# Editing a minibinder against a NIPSNAP family protein

The target is a NIPSNAP family protein from Planctomycetota.

Target sequence: MKKMKRQIGLLCLTIMAGLWIVSETRVHADDHETKVSDQAEGPHYFEQRIYTTADGKLPNLHARFRNHTNYLFVKHGMQLIGYWTPTDKPNTLIYMLAYPSKEARAASWKAFMADPEWQKVWAESKEKAGGPIVTKVEEIFMTPTDYSPQR

Starting minibinder: SLKEFLESLFPNVEVIIEDDGGLLDVRLIDKDTGDVTAFEIYVNDDGDVKLNQEAFTPEEIKKIKEYVKKEQ

Backbone model:
Amino acid sequence: MKKMKRQIGLLCLTIMAGLWIVSETRVHADDHETKVSDQAEGPHYFEQRIYTTADGKLPNLHARFRNHTNYLFVKHGMQLIGYWTPTDKPNTLIYMLAYPSKEARAASWKAFMADPEWQKVWAESKEKAGGPIVTKVEEIFMTPTDYSPQR
Amino acid sequence: SLKEFLESLFPNVEVIIEDDGGLLDVRLIDKDTGDVTAFEIYVNDDGDVKLNQEAFTPEEIKKIKEYVKKEQ
Repeated sequence: MKKMKRQIGLLCLTIMAGLWIVSETRVHADDHETKVSDQAEGPHYFEQRIYTTADGKLPNLHARFRNHTNYLFVKHGMQLIGYWTPTDKPNTLIYMLAYPSKEARAASWKAFMADPEWQKVWAESKEKAGGPIVTKVEEIFMTPTDYSPQR
Repeated sequence: SLKEFLESLFPNVEVIIEDDGGLLDVRLIDKDTGDVTAFEIYVNDDGDVKLNQEAFTPEEIKKIKEYVKKEQ
């Protein structure tokens, strides 16, 4: 441990100084950039959505999200941040999504809304509920602060 | 315009529409309370109108889709 730690430290400093210029060029052109570029870099574009349901339909909304909507959001490039119910309001779901950018949000929503699987789920869930589930939607678009754990 | 059409369809509402790359972000604002509800409209490559608002009646959805399709 001590012997290997000192040798690695010295070799890393020498290699990093000598290869820093070459490694930075190769890393920029290398497969590393391919894997990193497939993942969104921060800061992300965030959206809080507040759904108010018809009386007694919050369980229907929970089931639709748990069994279908969350999967379909991820399928279409939306990042799931969290889902909450307020402590002082009935019939309410608050949730937050993240996107790589505002433009990516538009693309993700268009793809999601066009998905035949979503269209079927949406129609069937309303029919099973005996009518509309969500009666009001509020949105807040947000950029993270530098102290936010989610960026 | 879609704004004027929606304002005629829903009494006492101001409509704000933002076009974000073909996704229309629509906000309906009650003029008395300031309450806001939102939804999205998208026209796909086949000319089909997609709309993600559950609270509209079937007749309201039909009128909105017909108007948007006519304006294609």

All structures and binding outcomes here are computed predictions, not measurements.

## Trial 1: L23K

L23K ranks far lower than the starting design, which remains the incumbent. On the binder's second strand, L23 rests against target A106, W109 and K110, whereas the variant cannot be placed reliably. Lysine probably suits this largely nonpolar patch poorly, especially beside the positive target K110.

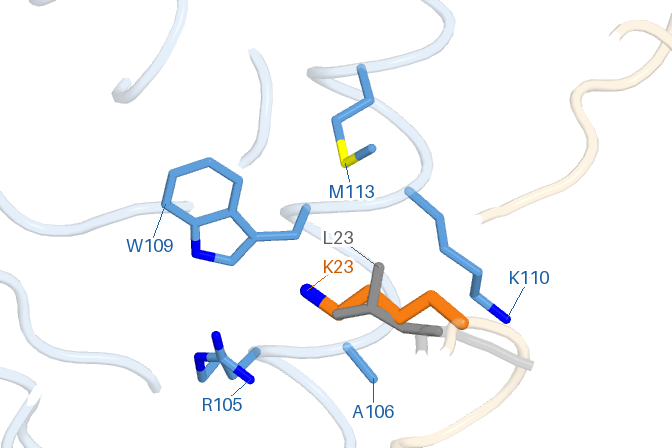
L23K overlaid on the incumbent's pose near target A106, W109 and K110, with the old side chain gray, the new one orange and target residues blue. The close-ups each come from a single predicted structure, whose polar contacts are dashed; a bond that most other predictions lack is treated as absent in the text.

## Trial 2: N52I

With N52I, the design ranks far below the incumbent. This binder loop residue keeps its contact with target M113 and now also reaches W118 and W122, but binder K50 loses touch with M113. That loss may contribute, though the contacts do not clearly explain the drop.

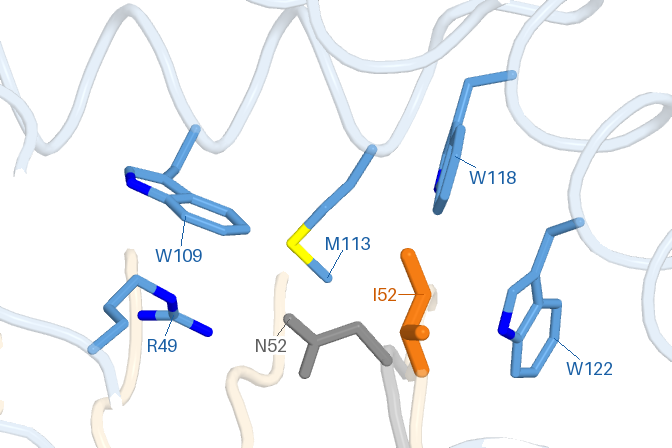
N52I beside target M113, W118 and W122.

## Trial 3: R27L+D35E+A38K

Together, R27L+D35E+A38K rank much lower. In the incumbent, R27 and D35 only graze the target, while A38 pairs its backbone with target V137 and lies against E139. The variant has no dependable pose. A long lysine might disturb the strand pairing, but no edit can be blamed individually.

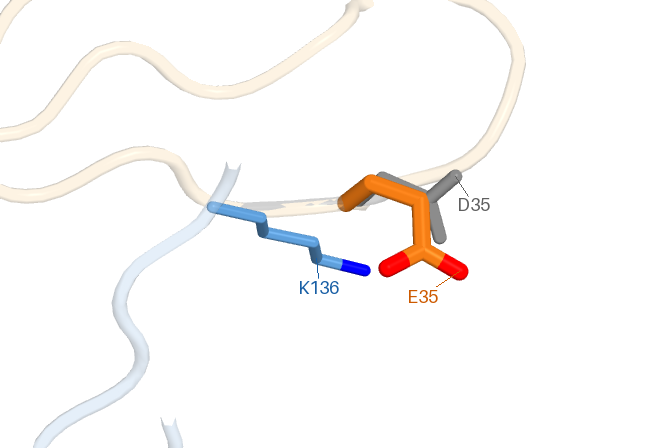
D35E overlaid on the incumbent's pose beside target K136.

## Trial 4: D20M

D20M ranks far lower. On the binder's first strand, D20 touches target K102 and A106; methionine also reaches E103, and the pose shifts. Binder V36 gains a backbone hydrogen bond to target E139, but binder G21 loses its bond to target K110, and binder L23 leaves target W109. Binder D35 also approaches the like charge of target E138. The rearrangement seems to cost more than it returns.

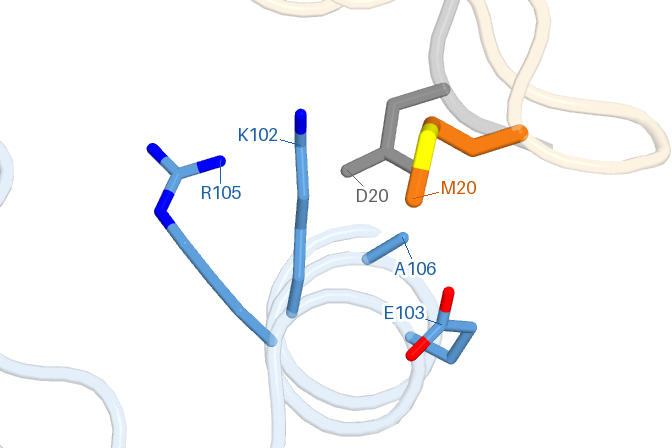
D20M beside target K102, E103 and A106.

## Trial 5: D25E+L51Q+E54F

The ranking falls steeply with D25E+L51Q+E54F. Binder D25 and E54 originally form salt bridges with target R105 and R64, respectively, while binder L51 skims target M113 and W122. No trustworthy pose emerges for the variant. Phenylalanine cannot reproduce glutamate's polar interactions, a plausible cause that this trial does not isolate.

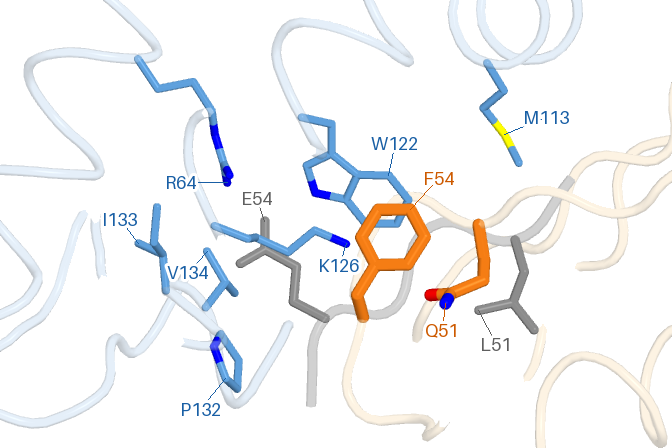
E54F and L51Q overlaid on the incumbent's pose near target R64, M113 and W122.

## Trial 6: E40A

E40A ranks much lower than the incumbent. On the binder's third strand, E40 forms salt bridges with target R49 and R105, although it also lies near the acidic E47 and E139. Alanine retains only the contact with target M113, which binder K50 loses. Any relief from repulsion is apparently outweighed when nothing replaces the bridges or the side chain's bulk.

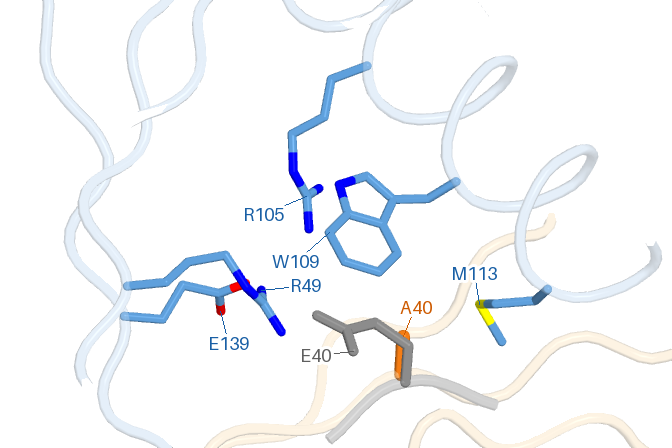
E40A among target R49, R105, M113 and E139.

## Trial 7: Y42D+Q53F+A55Q

The variant carrying Y42D+Q53F+A55Q ranks far lower. Beforehand, binder Y42 leans on target K110 and M113, binder Q53 makes only glancing contact, and binder A55 meets target T135. Afterward, the binder's placement is uncertain. Losing the aromatic ring may matter, but so may either loop edit.

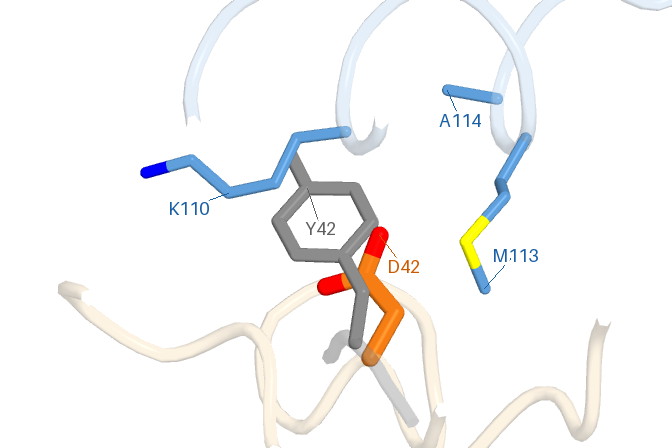
Y42D overlaid on the incumbent's pose near target K110, M113 and A114.

## Trial 8: K50R+E54F+A55E

K50R+E54F+A55E lands far below the incumbent. The original binder residues include contacts from K50 to target M113, from E54 to target R64 and W122, and from A55 to target T135. The new pose is too uncertain to interpret. E54F is again a suspect, though again it has company.

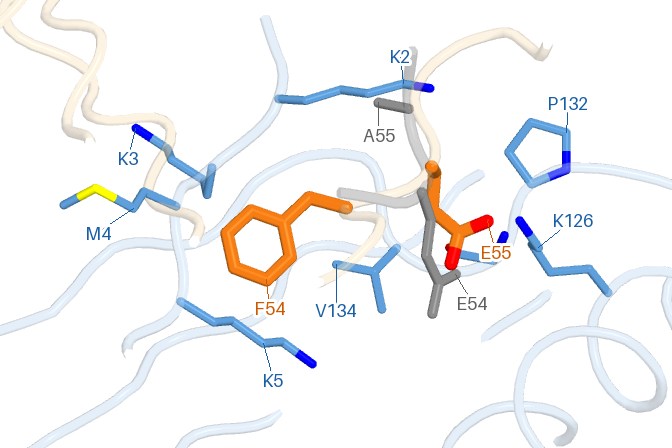
E54F and A55E with target residues including K2, M4, K126 and V134.

## Trial 9: L51K

On its own, L51K ranks far lower. L51, on the binder's fourth strand, only brushes target M113 and W122, yet the variant has no reliable pose. Such light contacts do not explain the result; perhaps leucine supports the binder's own fold.

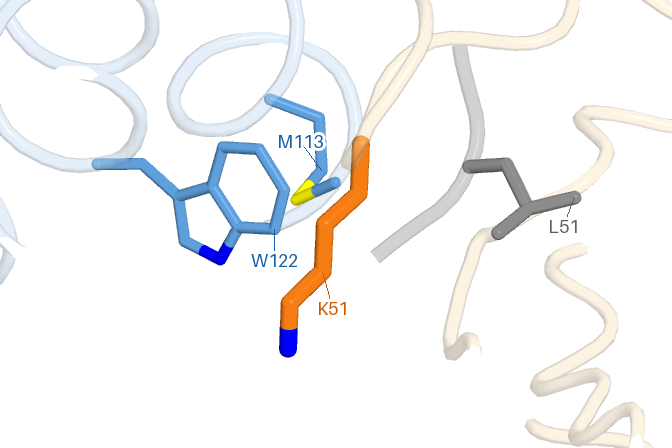
L51K with target M113 and W122.

## Trial 10: E54N

E54N sends the design much lower in rank. Besides its salt bridge to target R64, binder E54 hydrogen-bonds to target W122 and the backbone of I133 and V134, nestling against K126 and P132. The variant cannot be positioned with confidence. Asparagine is polar, but being shorter and neutral, it probably cannot sustain this network.

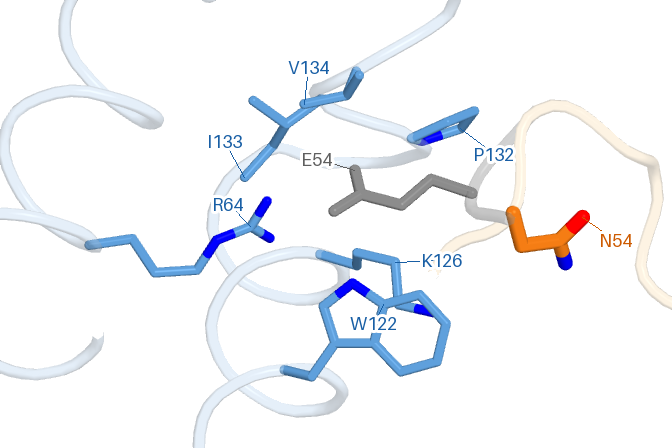
E54N overlaid on the incumbent's pose among target R64, W122, I133 and V134.

## Trial 11: E18G+R27Y+Q53R

Combining E18G+R27Y+Q53R gives a far lower rank. Binder E18 has a salt bridge to target K102 in the incumbent, while binder R27 and Q53 are peripheral. The variant's pose is unresolved. Glycine cannot form that bridge and may loosen the first strand, although its effect is not separable here.

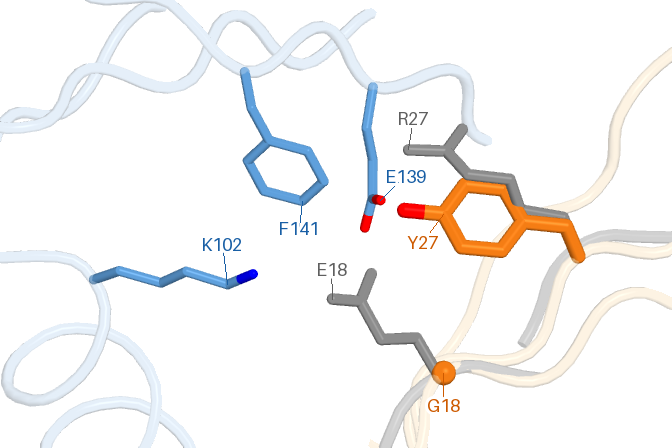
R27Y and E18G overlaid on the incumbent's pose near target K102, E139 and F141.

## Trial 12: K50F

K50F ranks higher and becomes the incumbent. Lysine at this position on the binder's fourth strand touches target M113; phenylalanine keeps that contact and extends to A114 and Q119. A broad nonpolar ring likely covers this helical surface better than a flexible, charged chain.

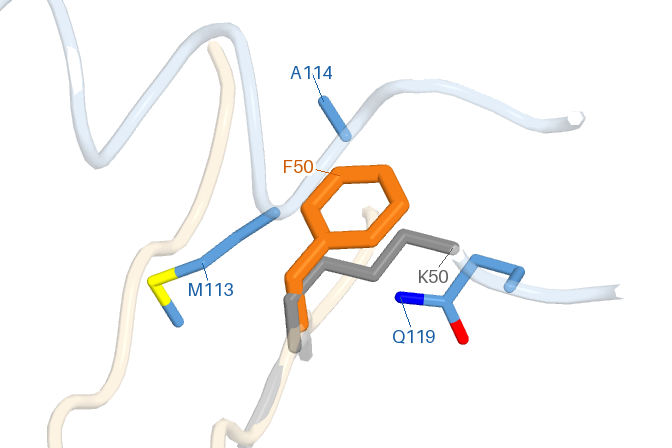
K50F beside target M113, A114 and Q119.

## Trial 13: T37N

Adding T37N lifts the design above the incumbent, and the edit is carried forward with K50F. On the binder's third strand, T37 lies against target K136 and hydrogen-bonds to the backbone of V137. Asparagine preserves these interactions and also bonds to the backbone of target T135, while binder A38 settles against target V137. The amide appears to fasten the neighboring strands more closely.

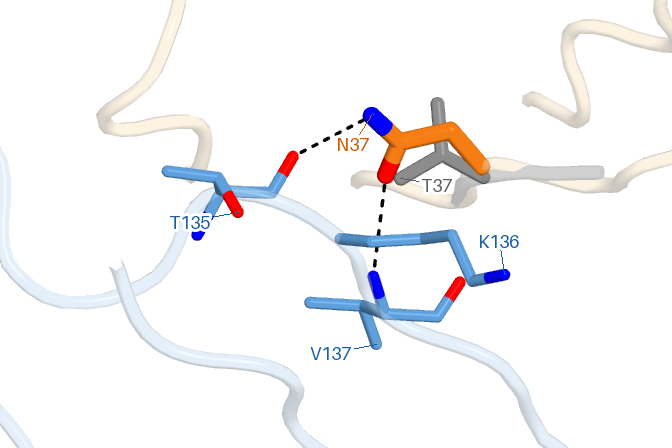
T37N alongside target T135, K136 and V137.

## Trial 14: A55I

A55I ranks lower, so alanine stays. Either side chain touches target T135, but with isoleucine, binder E54 loses its hydrogen bond to the backbone of target I133. The branched side chain may nudge the binder's loop out of its preferred position.

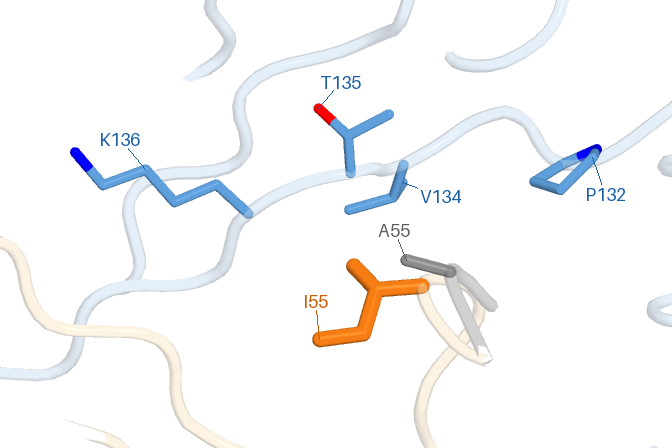
A55I near target P132, V134 and T135.

## Trial 15: A38S+E40M+Q53K

With A38S+E40M+Q53K, the design ranks higher and takes over as incumbent. Binder S38 keeps the backbone pairing with target V137 and adds a hydrogen bond to E139. Binder M40 gives up the salt bridges to target R49 and R105, but removes the like charge near E47 and E139 and touches W109 as well as M113. Binder residue 53 remains marginal.

Elsewhere, binder R27 gains a salt bridge and a backbone-directed hydrogen bond to target E139, binder D25 no longer sits close to that acid, and binder A55 leaves target T135. Unlike alanine, methionine may compensate for the lost bridges with nonpolar contact, but the gain belongs to the edits as a group.

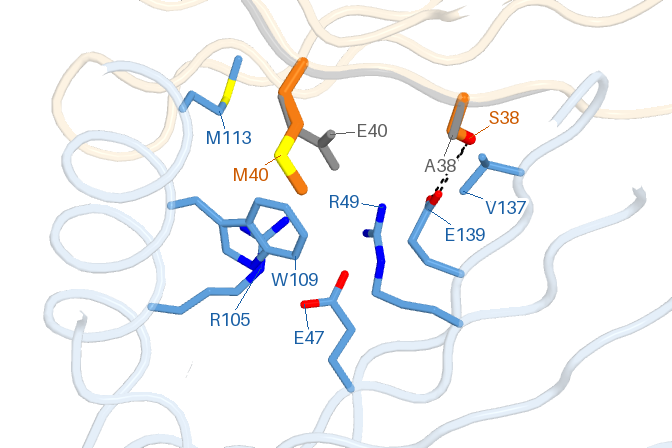
E40M and A38S among target R49, W109, M113, V137 and E139.

## Trial 16: E54Y

E54Y ranks far lower and is not kept. Tyrosine touches target V134 and V137, but loses glutamate's salt bridge to R64 and its hydrogen bonds to W122, I133 and V134. New contacts from binder K53 to target W122 and binder A55 to target T135 seem a poor exchange. As with asparagine, the result suggests that this site favors glutamate's charge and reach.

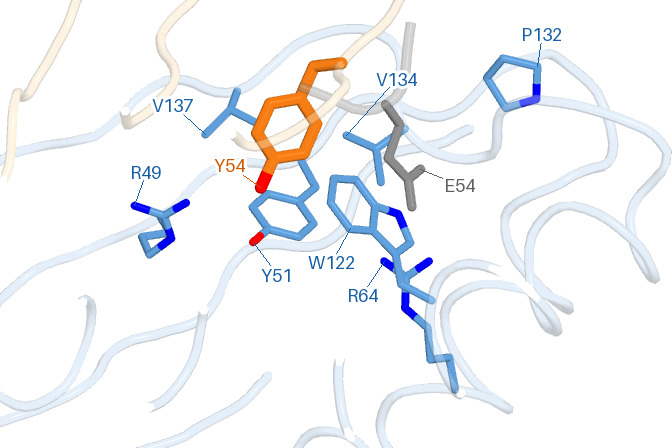
E54Y with target R64, W122, V134 and V137.

## The resulting design

The best design carries T37N+A38S+E40M+K50F+Q53K. It ranks far higher than the start, and its interface is predicted with confidence.

Final sequence: SLKEFLESLFPNVEVIIEDDGGLLDVRLIDKDTGDVNSFMIYVNDDGDVFLNKEAFTPEEIKKIKEYVKKEQ

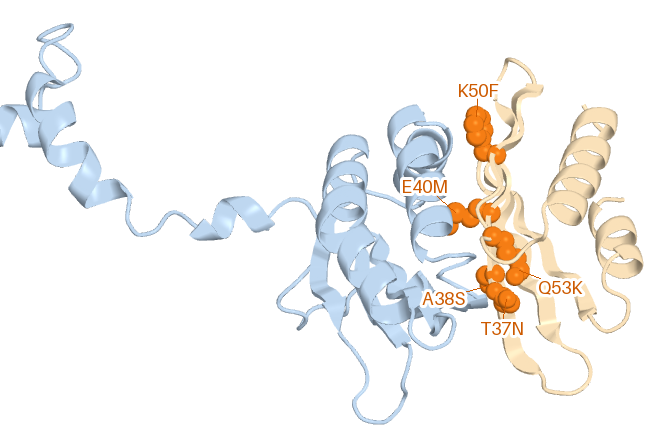
The whole final complex, with the target pale blue, the binder pale orange and side chains that differ from the start as orange spheres.

## What this target wants from a binder

The predictions favor glutamate at binder position 54, engaging target R64, W122 and the backbone of I133 and V134, with a small neighbor at binder position 55. Along the target strand from T135 to E139, they favor asparagine at binder position 37 and backbone pairing at 38. Serine at 38 and methionine at 40 are supported only as a combination with Q53K.

Over the target's helical surface around W109, M113 and A114, the predictions favor substantial nonpolar side chains: binder L23, M40 and F50, with Y42 against target K110. Acidic binder residues complete the modelled interface, E18 pairing with target K102, and D20 and D25 with target R105.

The predictions argue against lysine at binder positions 23 or 51, trimming 40 to alanine, and replacing E54. Extra nonpolar bulk is also disfavored at binder positions 20, 52 and 55, where it comes with the loss of contacts elsewhere. A larger side chain should therefore be judged by what its neighbors keep as well as by what it newly touches.